The target was an N-acetylmuramoyl-L-alanine amidase from Bacillaceae, a type of enzyme that cleaves bacterial cell-wall peptidoglycan. The site lay in its C-terminal region, on a small sheet with an accessible strand edge, flanked by helices and loops.

Target sequence: MTKIFIDPGHGGTDPGAVGNGMQEKNLTLQISSRIRDILLNEYEGISVLMSRTGDQTTSLSQRTDAANNWGADFYLSIHVNAGGGTGYEDYIYPGLGAPTTTYQNLIHEEVLKQVDYRDRGKKQANLHVLRESNMPAVLTENGFIDNTSDAEKLKQSSFIEQIARGHINGLVRSFGLVRKNPAGPLYRVQIGAFTVGSNADQLAAQAEEKGFDAYISYRDGYYKVQIGAFATRENADQLAGQAIEAGFEAIVIQE

Starting minibinder, 88 residues: MAENYKIVFPEEDGSEYLDVPSEVDGSKYRILINWLGENAYAVELFKKHRGRWRQVIPPIYNMPYEEAKKYIEELIEMVLKGEIKTNF

Predicted complex (target, then binder):
Amino acid sequence: MTKIFIDPGHGGTDPGAVGNGMQEKNLTLQISSRIRDILLNEYEGISVLMSRTGDQTTSLSQRTDAANNWGADFYLSIHVNAGGGTGYEDYIYPGLGAPTTTYQNLIHEEVLKQVDYRDRGKKQANLHVLRESNMPAVLTENGFIDNTSDAEKLKQSSFIEQIARGHINGLVRSFGLVRKNPAGPLYRVQIGAFTVGSNADQLAAQAEEKGFDAYISYRDGYYKVQIGAFATRENADQLAGQAIEAGFEAIVIQE
Amino acid sequence: MAENYKIVFPEEDGSEYLDVPSEVDGSKYRILINWLGENAYAVELFKKHRGRWRQVIPPIYNMPYEEAKKYIEELIEMVLKGEIKTNF
């Protein structure tokens, strides 16, 4: 289960930036809600928590505490810019490497594929939500509310959808998200799944005695015992057949 | 030092791995590198717990070679220094 925390900037008594008849708090909630809805409706194995789901005042500490206490795998902060510029930019906390830089790169690339915005670059800044979150975090600035051209785009629900799709595509590549109809990046050969970890240990030991590499991951309340992962279904099917010949149950899943 | 470890990437469908012991407590870790296609990899980290490889860091997908190499070097350093968080 991939846990994504989505943080629509501002809200309630804090409108954020204001311009061209719009308030940032409403745009960030629109974008964030679309990202959440697409993730939950179209992808399996994902859980989403938002810092707010309405027009509520939420402090910076409340946002980071919520993500940290929930144990999010990723923190996505959604903003809209102001101050006389134009285009898209994003931020991570200064001095980080992978995986945070990889996630920023993928989100950056995929958002700009979807939206007709000037590329203002991938940046770093000491921002509270990036500093105080306990997981990789990216903050996106999705156009300038005080720029007439950017603002006209932001007024269109179709453009909000494009922004959301860019973020989704970045998250799909970052975490290998599986569509509800299977199209995931890896085909895994699974020989068992248990609620009790020692049972998974025993099966993994039996697989290793037969010459298979065995790996245990915990997901969705189960310890899953897997012996291989492939980009092609055919290669996974071949290994599954070998496991069956060796006396194991085996299935091929996309994760 | 990560420079003392040979990182071998899969050149076709399948996986390669690298085993690294912690210099702090001797715990064994495995960095698993999965091929996803040209210039695309998935990297996972396992720790040996009660003789079995238990996942510690889930896969990061679609990393280009240079980013994956840098990330693996960072993982090696973290493993050596005992900086990997585990629940076990």
């Amino acid at each position: 289960m991939t846990k994504i925390f989505i943080d629509p900037g501002h809200g309630g008594t804090d409108p954020g930036a204001v311009g061209n008849g719009m308030q940032e708090k409403n745009l960030t909630l629109q974008i964030s809600s679309r990202i959440r809805d697409i993730l939950l409706n179209e992808y399996e194995g994902i859980s989403v928590l938002m810092s707010r789901t309405g027009d509520q005042t939420t402090s910076l500490s409340q946002r980071t505490d919520a993500a940290n206490n929930w144990g999010a795998d990723f923190y996505l902060s959604i903003h809209v810019n102001a101050g006389g510029g134009t285009g898209y930019e994003d931020y991570i906390y200064p001095g980080l490497g992978a995986p945070t830089t990889t996630y920023q790169n993928l989100i950056h690339e995929e958002v700009l594929k979807q939206v007709d915005y000037r590329d203002r670059g991938k940046k770093q800044a000491n921002l509270h939500v990036l500093r105080e979150s306990n997981m990789p975090a990216v903050l996106t600035e999705n156009g300038f509310i005080d720029n007439t051209s950017d603002a006209e785009k932001l007024k269109q629900s179709s453009f909000i959808e494009q922004i959301a799709r860019g973020h989704i595509n970045g998250l799909v590549r970052s975490f290998g998200l599986v569509r509800k109809n299977p199209a995931g990046p890896l085909y895994r050969v699974q020989i068992g799944a248990f609620t009790v970890g020692s049972n998974a240990d025993q099966l993994a030991a039996q697989a290793e005695e037969k010459g298979f590499d065995a790996y245990i991951s915990y997901r969705d309340g189960y310890y899953k015992v897997q012996i291989g992962a492939f980009a092609t279904r055919e290669n996974a099917d071949q290994l599954a057949g070998q496991a069956i010949e060796a006396g194991f149950e085996a299935i091929v899943i996309q994760e | 030092m990560a420079e003392n470890y040979k990182i071998v990437f899969p050149e076709e469908d399948g996986s390669e791995y690298l085993d690294v012991p912690s210099e702090v407590d001797g715990s064994k870790y495995r960095i698993l590198i999965n091929w996803l296609g040209e210039n695309a990899y998935a990297v996972e980290l396992f720790k040996k717990h009660r003789g079995r490889w238990r996942q510690v860091i889930p896969p990061i997908y679609n990393m280009p070679y240079e980013e994956a190499k840098k990330y693996i070097e960072e993982l090696i350093e973290m493993v050596l220094k005992g900086e990997i968080k585990t629940n076990f």

All structures and outcomes here were computed, and none was checked by experiment.

In the starting model, Trp53 and Gln55 on the binder's fourth strand paired with the backbone of target Ile216, while binder Arg30, Leu32, Phe46 and Trp53 gathered around target Tyr215. Each variant was built on the current lead, initially this starting design, and compared with it.

The predicted consequence of Asp13His was greatly weakened binding. Asp13, in a binder loop, had rested against target Phe230 and Ala231, hydrogen bonding to the backbone of Ala231 and Thr232 and to the side chains of Thr232 and Asn235. With histidine, the binder could not be placed reliably. Presumably the ring could not stand in for a compact carboxylate among those donors.

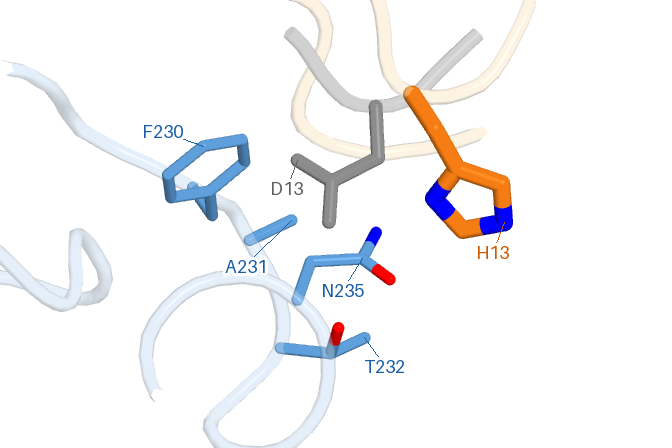
Asp13His beside target Phe230, Ala231, Thr232 and Asn235, with the old side chain gray, the new one orange and target residues blue. In every panel, a dashed line is a polar contact in that particular model; some don't hold up in repeat predictions, and the text doesn't count them.

I'd call Ile60Phe/Met78Gln neutral for predicted binding. Neither original residue had engaged the target consistently. The pose shifted and Phe60, on the binder's fifth strand, met target Glu161, while Gln78 on the binder's helix stayed uninvolved. The pair was not kept.

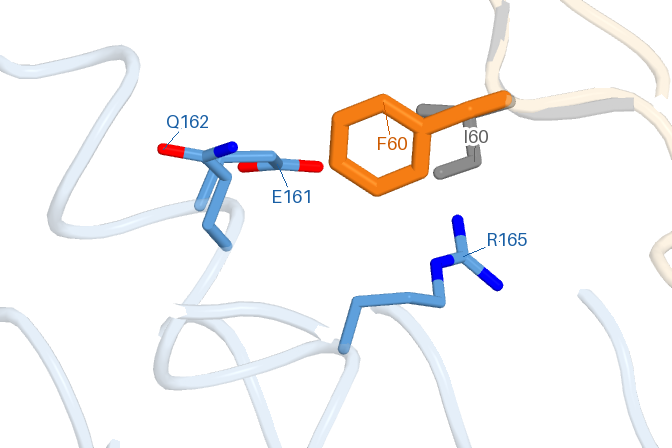
Ile60Phe near target Glu161, Gln162 and Arg165, with the old binder superposed on the new pose.

With Asn34Asp, the binder was expected to bind about as tightly, and the current lead stood. This second-strand position leaned on target Leu186 before and after. The side chains are similar in shape, and a leucine offers a new charge no partner.

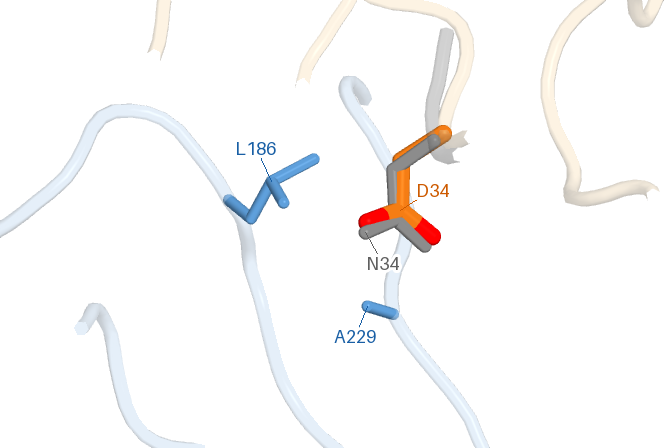
Asn34Asp beside target Leu186 and Ala229.

With Asp13Tyr in place, modelled binding was far weaker than for the current lead. No trustworthy pose emerged. I suspect the bulky ring could not fit where aspartate had hydrogen bonded to target Ala231, Thr232 and Asn235.

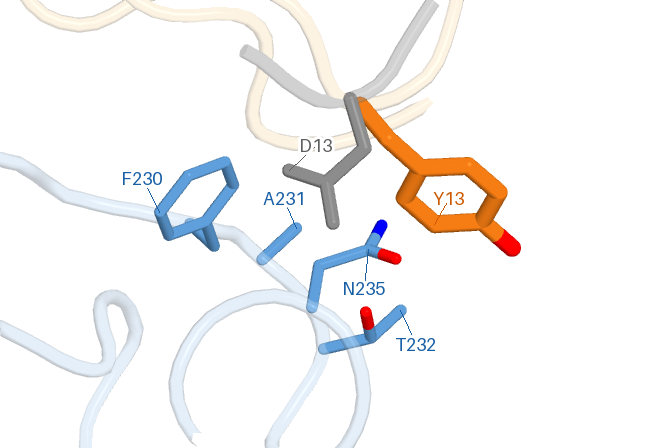
Asp13Tyr laid onto the earlier pose, beside target Phe230, Ala231, Thr232 and Asn235.

Ala42Val/Glu44Asp was probably a neutral change, going by the prediction, and was set aside. On the binder's third strand, valine settled against target Leu186, which alanine had only grazed, and Asp44 kept the salt bridge to target Arg188. As the pose moved, binder Asn62 gained a hydrogen bond to the backbone of target Asn181, but binder Leu36 and Tyr61 left target Pro185, and Tyr61 lost its bond to the backbone of target Glu255. Gains and losses may have cancelled.

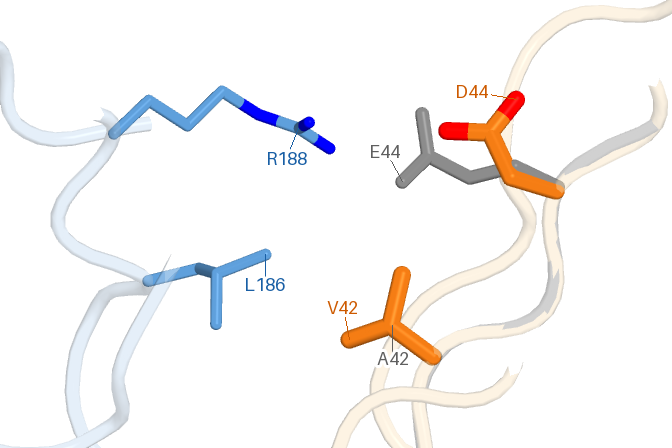
Ala42Val/Glu44Asp beside target Leu186 and Arg188, with the old binder superposed on the new pose.

Glu74His left computed affinity essentially unchanged and was not retained. Neither side chain at this position on the binder's helix made lasting contact with the target.

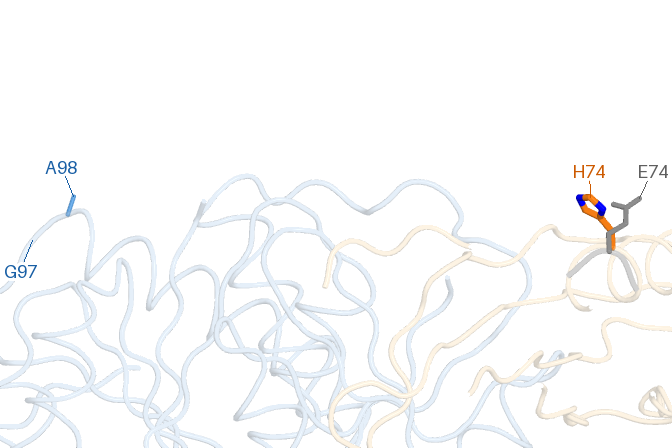
Glu74His with target Gly97 and Ala98.

The consequence of Gln55Asn/Glu67Met was weaker predicted binding. The pose shifted, yet binder Asn55 preserved the backbone pairing with target Ile216 and the contact with Ser217, and binder position 67, on the helix, stayed out of the interface. The contacts did not explain the loss, and neither mutation could be singled out.

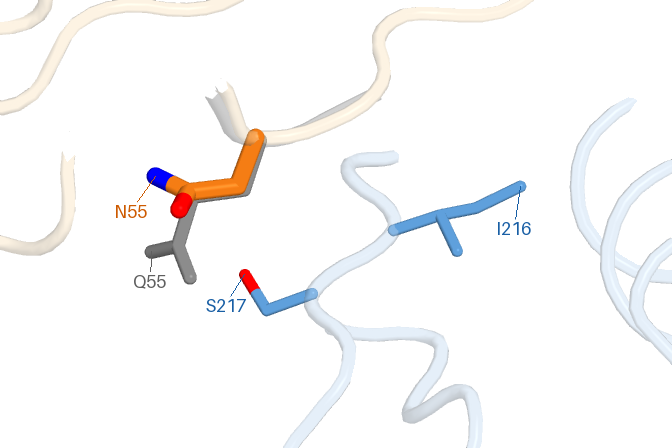
Gln55Asn beside target Ile216 and Ser217, with the old binder superposed on the new pose.

I'd call Asp13Glu/Tyr61Phe a loser for modelled binding. In a shifted pose, Glu13 kept aspartate's hydrogen-bond partners and also pressed against target Asn235. On the binder's fifth strand, Phe61 still lay against target Pro185 and Leu186 but, lacking the hydroxyl, lost the bond to the Glu255 backbone. That loss, the longer acid, or both could have been responsible.

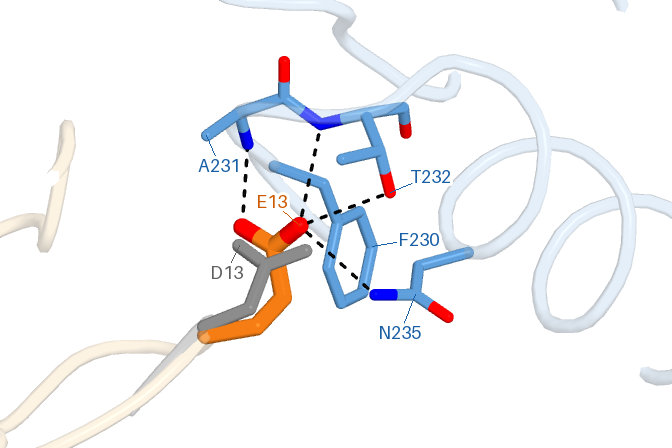
Asp13Glu beside target Phe230, Ala231, Thr232 and Asn235, with the old binder superposed.

With Glu44Lys/Arg52Ala, the binder was expected to bind less tightly. Lys44 put a positive charge beside target Arg188, where a salt bridge had been. Arg52, on the binder's fourth strand, had stretched across target Asp201, Ala204, Ala205 and Ile216 and paired with Glu208; alanine touched only Asp201. The binder moved, its Arg54 gaining a bond to the backbone of target Gly197 and its Tyr61 losing the one to target Glu255. Either mutation plausibly hurt.

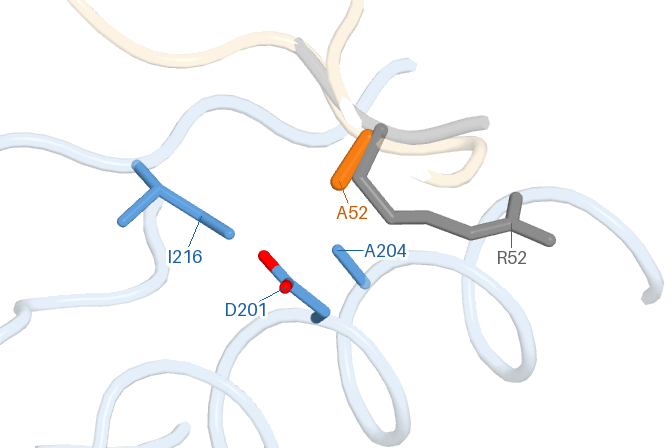
Arg52Ala beside target Asp201, Ala204 and Ile216, with the old binder superposed.

With Leu36Gln in place, predicted binding was stronger, and this variant became the current lead. Leucine, on the binder's second strand, had touched target Pro185 and Leu186; glutamine kept only Leu186 as the pose adjusted. A polar amide may suit the neighbouring target loop better, though the contacts alone did not account for the gain.

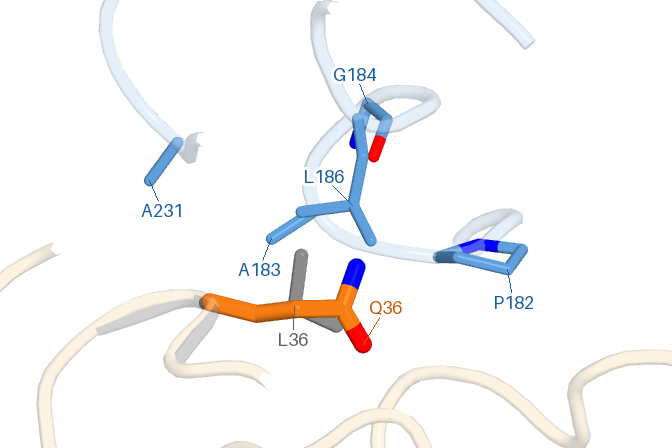
Leu36Gln near target Pro182, Ala183, Gly184, Leu186 and Ala231, with the old binder superposed.

Asn34Tyr was predicted to give a better binder, and joined Gln36 in the current lead. Tyrosine kept the contact with target Leu186 and extended to Ala229. Since aspartate had made little difference here, the likely benefit was a ring large enough to cover more of this nonpolar patch.

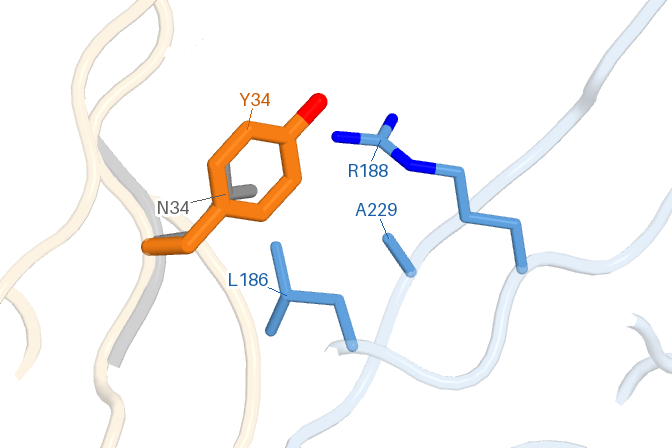
Asn34Tyr beside target Leu186, Arg188 and Ala229, with the old binder superposed.

Gln55Glu kept computed affinity about level and was not carried forward. Glutamate preserved the backbone pairing with target Ile216 and the contact with Ser217, and added a salt bridge to Arg219. Meanwhile, binder Arg54 lost a contact it had by then acquired with target Tyr223. That may have offset the bridge, and ion pairs near solvent are often worth little anyway.

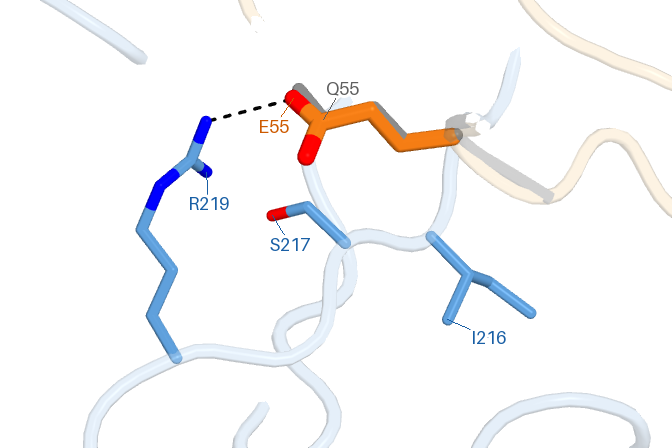
Gln55Glu beside target Ile216, Ser217 and Arg219, with the old binder superposed.

The modelled consequence of Arg52Gln was much weaker binding. Glutamine held neither arginine's packing along the target helix nor any link to target Glu208. The pose shifted, and binder Arg54 came away from target Tyr223. This lone mutation suggested that position 52 needed to stay engaged with that helix.

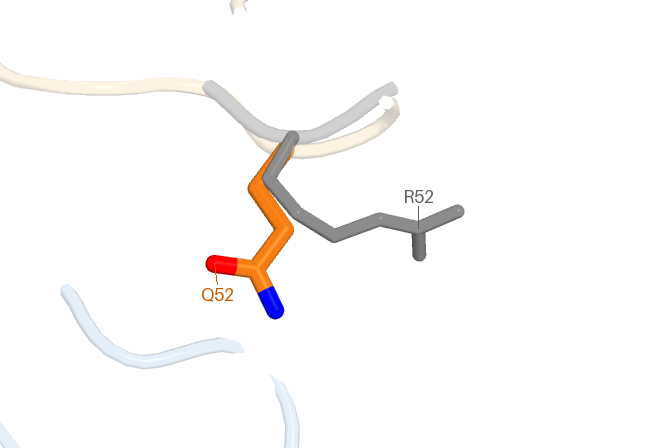
Arg52Gln with the old binder superposed and no target residue close enough to draw.

I'd call Asp13Ile a heavy loser for predicted binding. Isoleucine's side chain cannot hydrogen bond, and it found no stable contact to replace aspartate's network around target Thr232. Binder Arg54 also lost touch with target Tyr223.

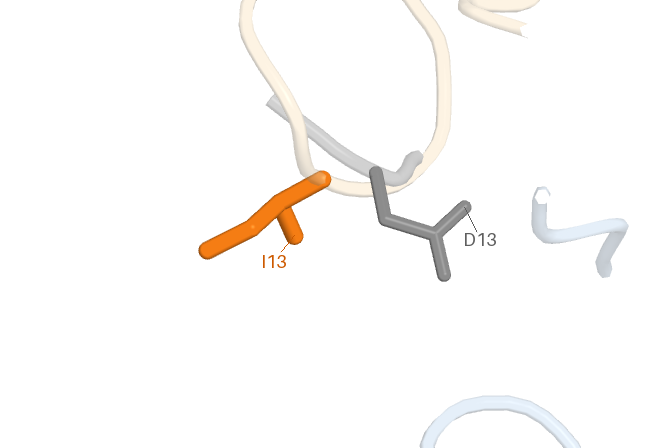
Asp13Ile with the old binder superposed and no target residue close enough to draw.

With Arg52His/Arg54Tyr, the binder was expected to bind more tightly, and both mutations entered the current lead. His52 lay against target Asp201, Ala204 and Ala205, hydrogen bonding to the Asp201 backbone and to Glu208. Tyr54, on the same binder strand, exchanged arginine's salt bridge with target Asp201 for a hydrogen bond and stayed against Ile216 and Tyr223. Arg50, in a binder loop, took up a salt bridge to target Asp201. Polar rings could apparently replace these arginines, although neither mutation was tested alone.

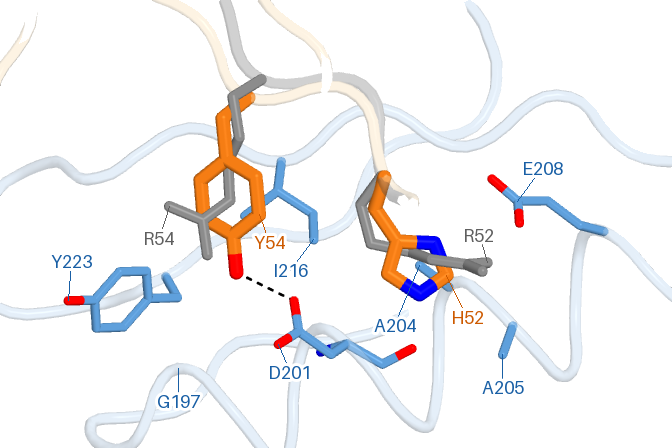
Arg52His/Arg54Tyr among target Gly197, Asp201, Ala204, Ala205, Glu208, Ile216 and Tyr223.

With Asp13Ile in place on this new background, computed binding was weaker than for the current lead. Isoleucine merely brushed target Phe230, aspartate's hydrogen bonds were gone, and binder Gln36 slipped off target Leu186. The penalty was milder than before, perhaps because the remodelled fourth strand gave more support.

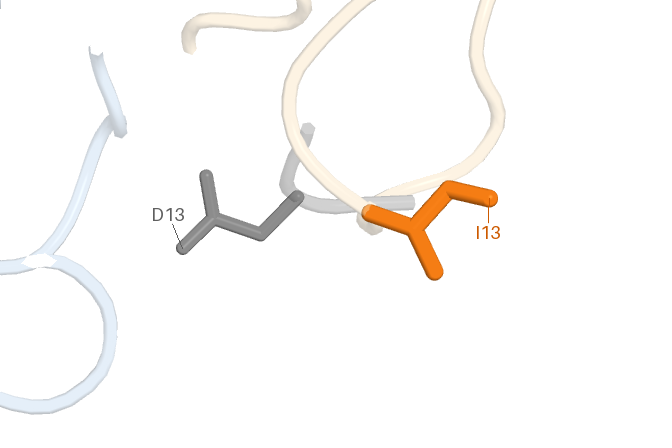
Asp13Ile with the old binder laid onto the new pose and no target residue near enough to show.

Arg30Ile/Trp53Tyr was predicted to give a worse binder and was dropped. Both new side chains still touched target Tyr215, and Tyr53 kept the backbone pairing with target Ile216. However, Ile30, on the binder's second strand, could not make arginine's hydrogen bond to Tyr215. That missing bond or the smaller ring at position 53 may have been the cost.

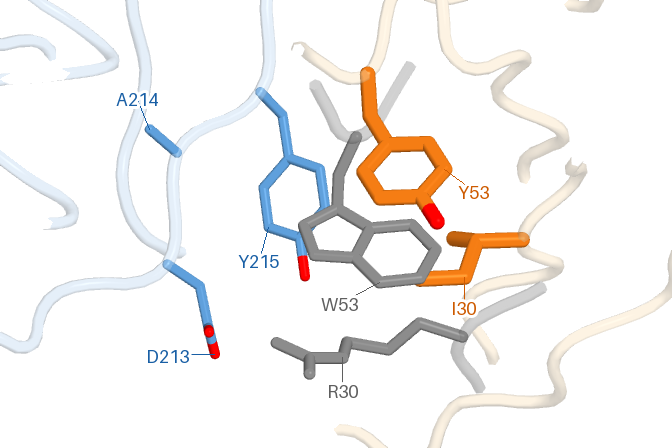
Arg30Ile/Trp53Tyr beside target Asp213, Ala214 and Tyr215.

The best design overall carried Leu36Gln/Asn34Tyr/Arg52His/Arg54Tyr and was predicted to bind far better than the start, with a confidently modelled interface. In that model, binder Gln36 and Asn62 also hydrogen bonded to the backbones of target Gly184 and Ala183, respectively, and binder Tyr61 to target Arg188.

Final sequence: MAENYKIVFPEEDGSEYLDVPSEVDGSKYRILIYWQGENAYAVELFKKHRGHWYQVIPPIYNMPYEEAKKYIEELIEMVLKGEIKTNF

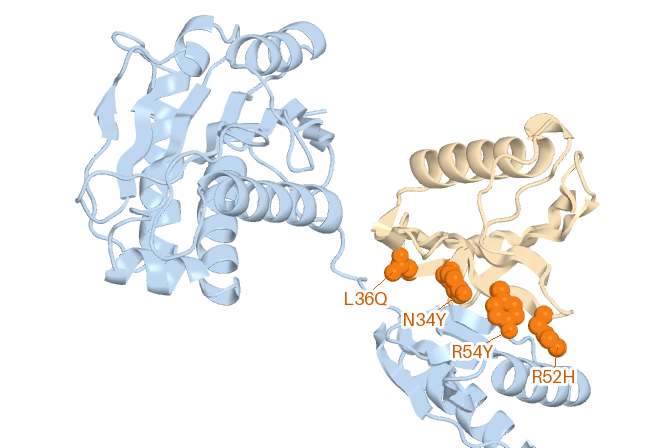
The final complex, with the target pale blue, the binder pale orange and side chains that differ from the start as orange spheres.

Taken together, the predictions favored a binder that paired its strand with target Ile216 through the backbone of positions 53 and 55, and surrounded target Tyr215 with Arg30, Leu32, Phe46 and Trp53. The clearest preference was for aspartate at binder position 13, accepting hydrogen bonds from target Ala231, Thr232 and Asn235. Facing target Asp201 through Glu208, binder positions 52 and 54 did best with side chains that both packed and made polar bonds, notably histidine and tyrosine together. Around target Leu186, the models preferred an aromatic tyrosine at binder position 34 and a polar glutamine at 36, while an acid at 44 complemented target Arg188.

The predictions argued most strongly against histidine, tyrosine or isoleucine at binder position 13 and glutamine at 52. With less certainty, because the evidence came from paired mutations, they also disfavored glutamate at 13, lysine at 44, smaller side chains at 52, 53 or 55, and removing the hydrogen-bonding groups of Arg30 or Tyr61.